Scientist: The target is a cystatin-B-like protein from Pristiophorus japonicus, with this sequence: MDPTHPILGAPTSTEAVTEEIQQLVQSLKTDVEKELNRKFKIFHAISYKSQLVSGTNYFVKILVGDANDYIHVYIYRPLPQSKNKPCVNGVQTDKKLFDDIHHFSGTCQQQSS

The starting design is an 80-residue minibinder: EPKWRLKIMSEEEDHMYVEGEFAGRRYTFVWIDGKVYLFFVEDGKLKAVELSEKELEKKLKKMDEESKKIMRRVIEKLRQ

Co-folded model of the target and the binder:
Amino acid sequence: MDPTHPILGAPTSTEAVTEEIQQLVQSLKTDVEKELNRKFKIFHAISYKSQLVSGTNYFVKILVGDANDYIHVYIYRPLPQSKNKPCVNGVQTDKKLFDDIHHFSGTCQQQSS
Amino acid sequence: EPKWRLKIMSEEEDHMYVEGEFAGRRYTFVWIDGKVYLFFVEDGKLKAVELSEKELEKKLKKMDEESKKIMRRVIEKLRQ
């Protein structure tokens, strides 16, 4: 890894959901429901961003209610050779259509002070 | 010359999701709250546009027969 070359690890711009991303999101629906202690009748990924790490972070905007009711879900997908399953690393509720989805839980850095 | 290809992803009494592809780009039609929205990404930004019955009917001309059946179901939702 060349630390002076910012392309590795930079978040992408917003992308349209693919079948692969929708399947990944649906496979983690129960994990999201457990984290929020909430069941979703409506749960459909609308857009996402990705970020290379050791594996890939996905930041997914998910429609969960009416046309203005979204959550953002942060998913980590390990490298294939690790044999670990994808997991939910964070959920933000009460999002609107135009709320930015590339915000990674940056407020977590403040917990140490 | 390009044609819409549609697939129903979910259909319930109060909402319906249809994924579509046109000219190599992905779109989502959503019927919810008595309205139809088209979601897509343009220049790295998520966009949503409310579509009228007239706009939906205009799109029928560029759909294959399977997709026309799906779009007519969407249009019926607006008439309720």

Where do they meet?

Colleague: The binder lays its strands against the target's strand residues H44, I46, S47 and K61 and the loops around T14, I42, D66 and L97. Binder F39 and L46 both contact target I46 and L97, while binder D14 forms a salt bridge with target K41. All structures and binding effects here are predicted by computation, not measured.

Scientist: What does R26V, on the binder's third strand, do?

Colleague: Predicted affinity falls. Binder R26 hydrogen-bonds to the backbone of target V17, whereas valine only grazes A16 and V17. Binder G44 gains a backbone hydrogen bond with target T14, but that apparently cannot make up for losing arginine's reach and donor groups.

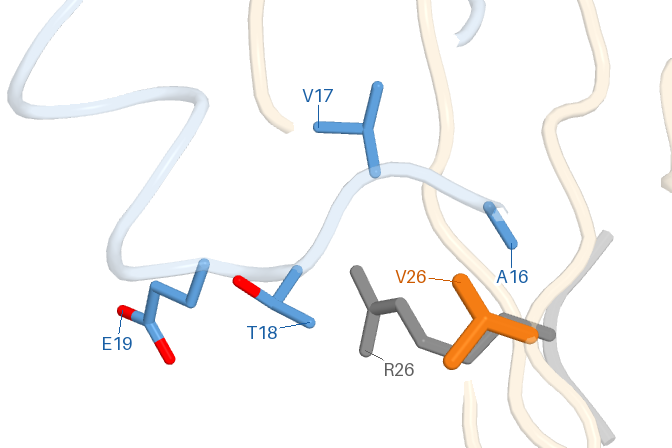
Binder R26V near target A16, V17 and T18, with the old side chain gray, the new one orange and target residues blue. The close-ups each come from a single predicted structure, whose polar contacts are dashed; the text counts only contacts that most of the models share.

Scientist: How about I32R+V41T, on the third and fourth strands?

Colleague: The calculation strongly disfavors the pair. Binder I32 originally rests against target D66, and V41 against target T14, E15 and A16. The variant has no reliable docked arrangement, so there are no new contacts to interpret. Both substitutions make a hydrophobic side chain polar, but their effects cannot be separated.

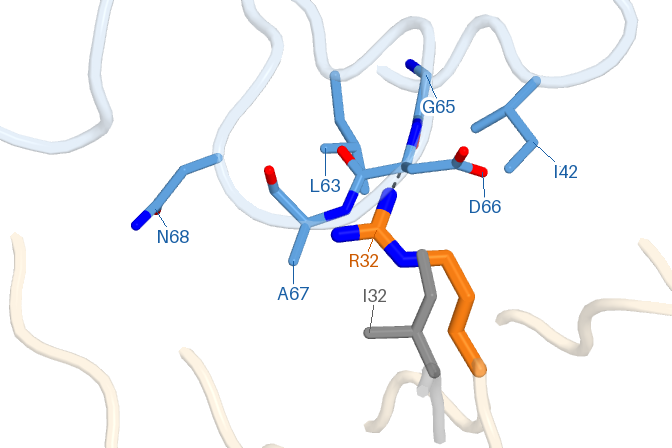
Binder I32R with target I42, L63 and D66.

Scientist: And M9F+F39Y, on the first and fourth strands?

Colleague: Predicted affinity rises, and this becomes the running best. Binder M9 has no consistent partner, but phenylalanine reaches target Q22 and H44. Binder Y39 keeps the ring's contacts with target I46 and L97 and adds both packing and a hydrogen bond with target Y70. Either substitution could help, and this round cannot divide the credit.

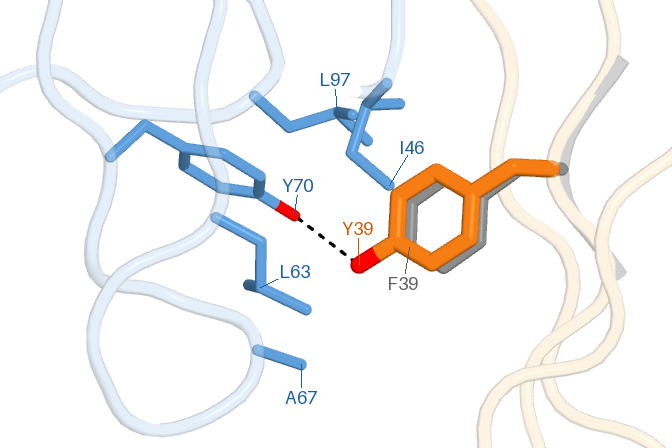
Binder F39Y with target I46, Y70 and L97.

Scientist: From that design, what happens with Y39L+A48G?

Colleague: There is a large fall in predicted affinity. Binder L39 still meets target L97 but loses I46 and Y70. On the fifth strand, binder A48 leans on target L97, while glycine merely brushes F98. Binder I32 picks up target A67, yet the overall loss probably reflects thinner packing. Glycine also tends to destabilize strands.

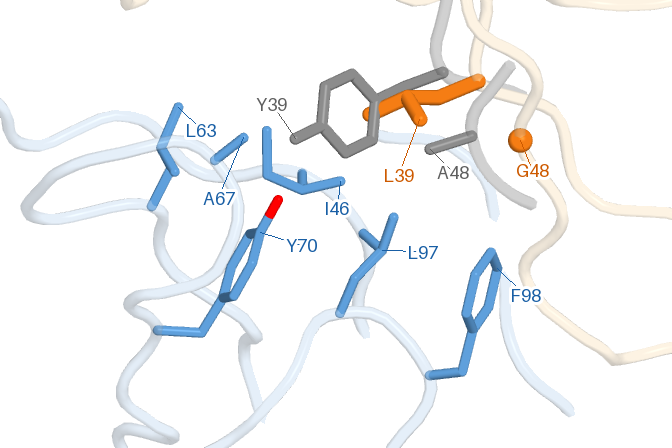
Binder Y39L and A48G with target I46, Y70, L97 and F98.

Scientist: What about Y39L+L46F?

Colleague: This is heavily disfavored by the calculation, which finds no trustworthy placement for the binder. In the running best, binder Y39 bonds to target Y70, and binder L46 fits against target I46, S47, K61 and L97. A ring at 46 might crowd that spot, but with Y39 also replaced, it cannot be judged alone.

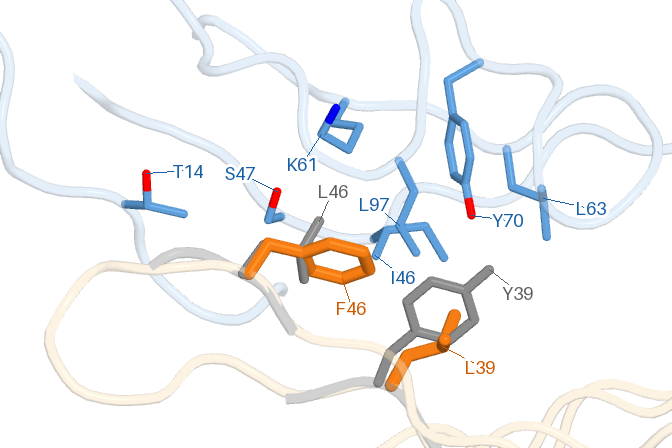
Binder L46F and Y39L with target I46, S47, K61, Y70 and L97.

Scientist: How does Y17N, on the second strand, fare?

Colleague: Predicted affinity is essentially unchanged, so the running best stays. Asparagine lies against target H44 as tyrosine does, and binder V30 gains contact with target L63. An aromatic ring seems dispensable here.

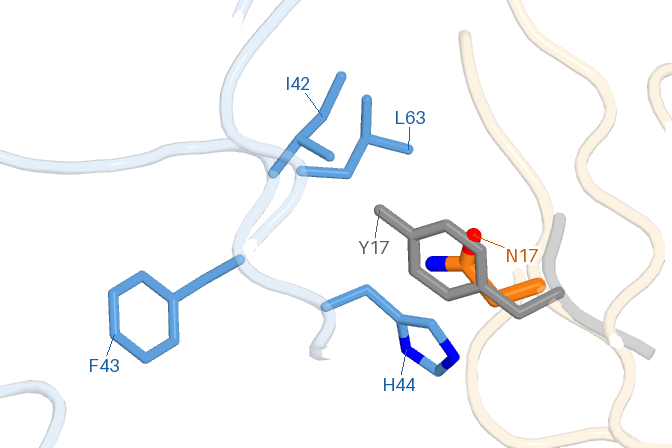
Binder Y17N beside target H44 and L63.

Scientist: And A48Q?

Colleague: The calculation favors it, and it joins the running best. Glutamine preserves alanine's contact with target L97 and adds a hydrogen bond to target Y70. It likely suits this spot because its carbon stem can cover the leucine while its amide reaches a polar partner.

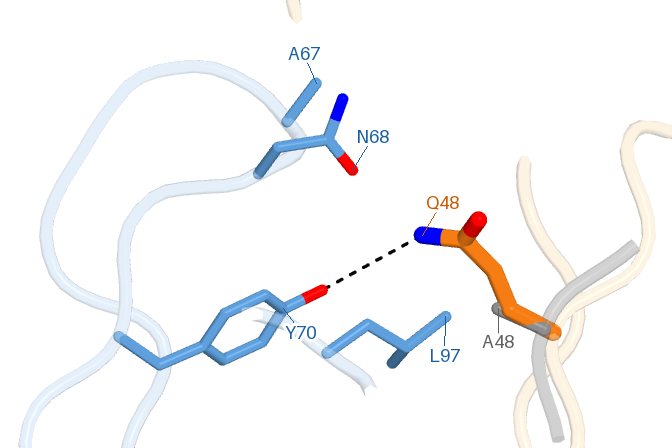
Binder A48Q with target Y70 and L97.

Scientist: What does Y17Q do on that background?

Colleague: Predicted affinity falls. Binder Q17 keeps tyrosine's packing with target H44 and adds a hydrogen bond to it. Binder H15 also gains a bond to the backbone of target K41, and binder I32 meets target D66. These contacts do not explain the decline, especially as asparagine is tolerated here.

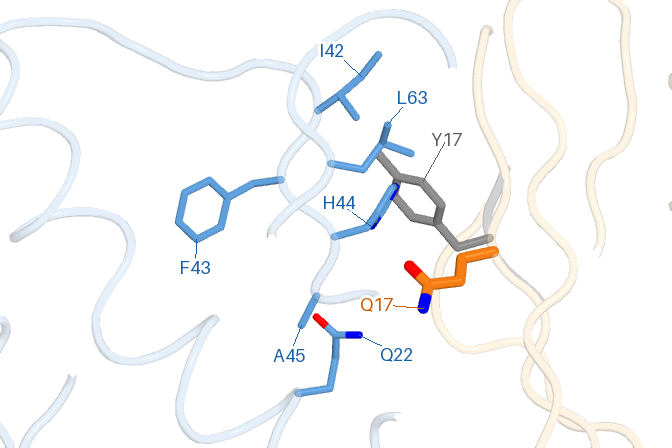
Binder Y17Q with target Q22, H44 and A45.

Scientist: What comes of V41K?

Colleague: Predicted affinity drops sharply. Binder V41 sits against target T14, E15 and A16. Lysine still touches T14, hydrogen-bonds to its backbone and forms a salt bridge with E15, but it leaves A16, and binder R26 loses target T18. Compact, strand-friendly valine may seat this loop better, and an exposed salt bridge often yields little because water competes for both charges.

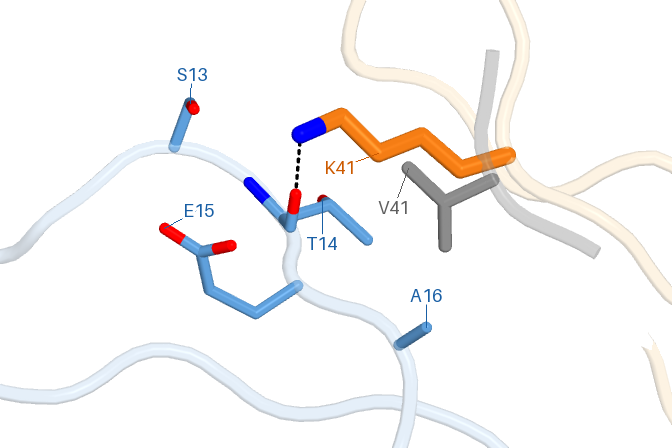
Binder V41K with target T14, E15 and A16.

Scientist: How does R26T compare with the running best?

Colleague: It is disfavored by the calculation. Binder R26 bonds to the backbone of target V17 and lies along T18, whereas threonine only contacts A16. Like valine, it is probably too short to make that bond, despite its hydroxyl.

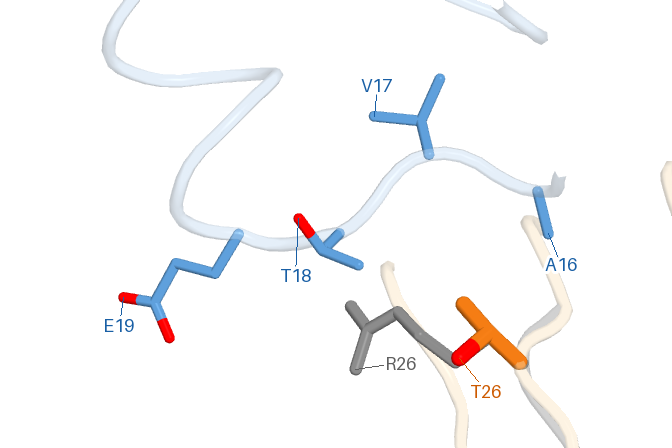
Binder R26T with target A16, V17 and T18.

Scientist: And Y39L by itself?

Colleague: Predicted affinity falls steeply. Leucine retains target I46 but gives up L97 and Y70, including the hydrogen bond. Binder I32, G44 and L46 also lose their links to target I42, T14 and S47, respectively, while binder Y17 picks up target I42 and L63, and binder E19 meets target H44. That suggests the binder shifts without tyrosine to anchor it. Y39L could therefore explain much of the loss in both earlier pairs, though it does not distinguish the ring's contribution from the hydroxyl's.

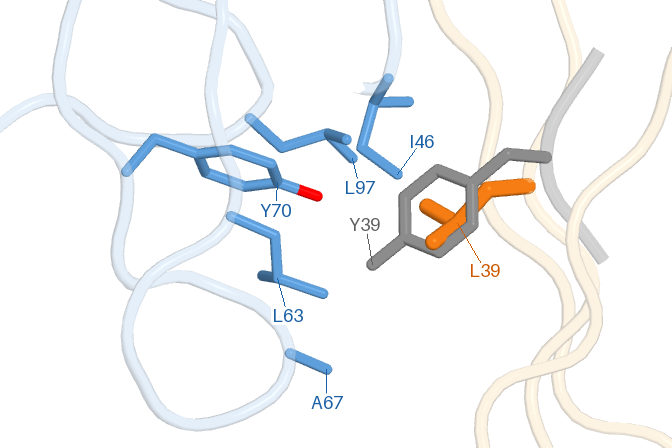
Binder Y39L with target I46, Y70 and L97.

Scientist: What about R26Y+D33K?

Colleague: The pair lowers predicted affinity. Binder Y26 only skims target A16 and V17, losing arginine's backbone bond and its contact with T18. In a binder loop, D33 lies near the like-charged target D66, and K33 rests against that residue instead. Removing the repulsion looks sensible, but any benefit may be masked by the loss of R26.

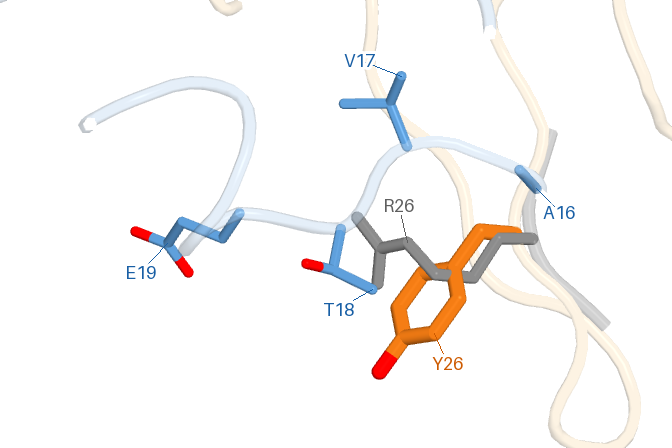
Binder R26Y with target A16, V17 and T18.

Scientist: What does E19L, on the binder's second strand, do?

Colleague: Predicted affinity rises, making this the running best. Binder E19 hydrogen-bonds to target H44, while leucine instead lies against the target's own E19, in a helix. Binder K7 also gains contact with target E19, and binder F9 with target E19 and Q23. Removing a negative charge near that glutamate plausibly lets the binder settle against the helix, outweighing the lost bond.

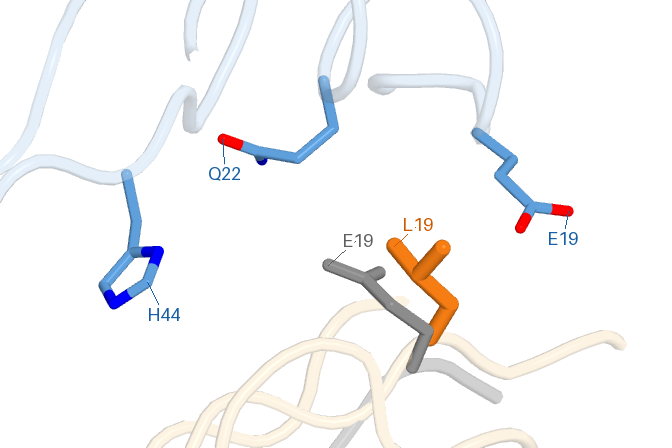
Binder E19L with target E19, Q22 and H44.

Scientist: With L19 in place, how does Y17W fare?

Colleague: Predicted affinity holds about level, and the tyrosine stays. Binder Y17 now contacts target Q22 and H44, hydrogen-bonding to Q22 and the backbone of A45. Tryptophan instead bonds to H44 and packs against H44, I46 and L63. Binder S10 gains a bond to target H44, while binder G44 loses its bond to target T14. The gains and losses seem to cancel.

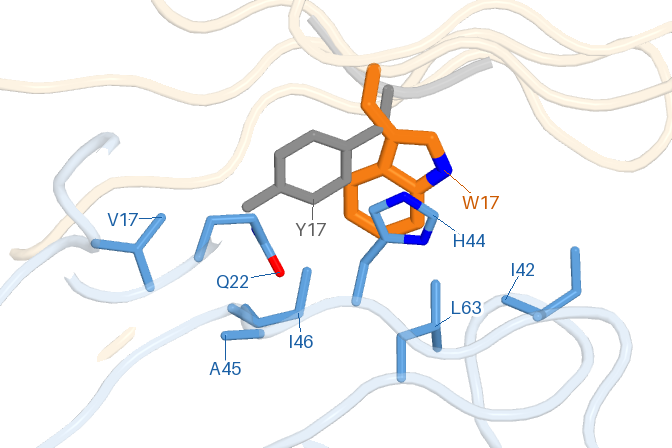
Binder Y17W with target Q22, H44, A45, I46 and L63.

Scientist: And K7M, on the first strand?

Colleague: The calculation shows no clear preference, so it is not carried forward. Methionine keeps lysine's packing against target E19 without the salt bridge. Binder F9 loses target E19, and binder R26 loses a bond to the backbone of target A16. Why these losses cost so little is unclear.

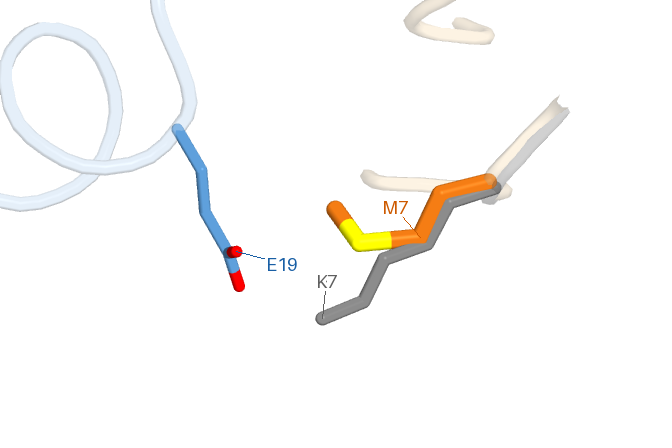
Binder K7M beside target E19.

Scientist: What about K7H?

Colleague: It leaves predicted affinity much the same. Histidine replaces lysine's packing and salt bridge with a hydrogen bond to target E19. Together with methionine, this suggests that a positive charge is optional here, and the running best keeps K7.

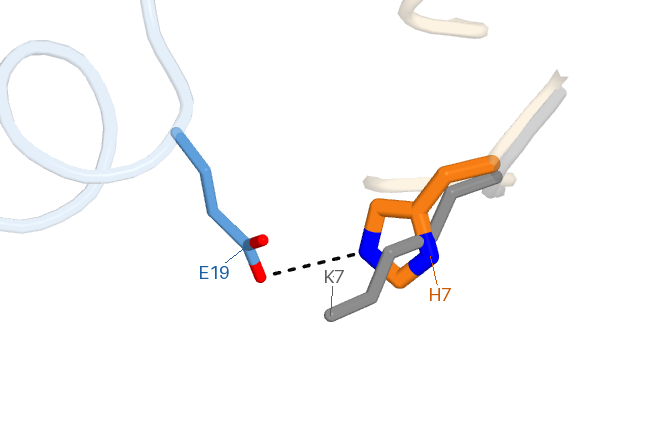
Binder K7H beside target E19.

Scientist: Which design comes out best overall?

Colleague: The one carrying M9F+E19L+F39Y+A48Q, whose predicted affinity is far above the start and whose modelled interface is confident. Its sequence is: EPKWRLKIFSEEEDHMYVLGEFAGRRYTFVWIDGKVYLYFVEDGKLKQVELSEKELEKKLKKMDEESKKIMRRVIEKLRQ

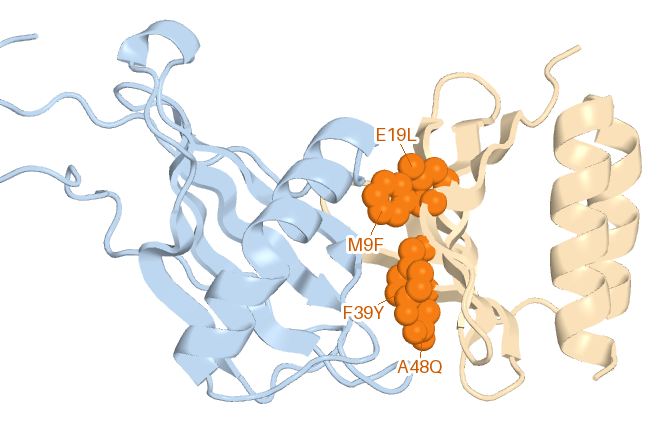
The whole final complex, with the target pale blue, the binder pale orange and side chains that differ from the start as orange spheres.

Scientist: So what does this target want from a binder?

Colleague: The predictions favor a tyrosine at binder 39, covering target I46 and L97 and hydrogen-bonding to Y70, with L46 alongside. They favor glutamine over alanine at binder 48, where it touches target L97 and, in the final model, bonds to the backbone of A67. By the target loop from T14 to T18, they favor compact valine at binder 41 and a long hydrogen-bond donor, arginine, at 26.

Facing the target helix, they prefer leucine to glutamate at binder 19. Binder F9 lies across target E19, Q22, Q23 and Q26, though its benefit is never isolated. Binder 7 is permissive, and 17 accepts asparagine or tryptophan without gain. The substitutions to avoid, by these predictions, are leucine at 39, lysine at 41, short side chains at 26 and glutamine at 17, even where they offer a new hydrogen bond or salt bridge.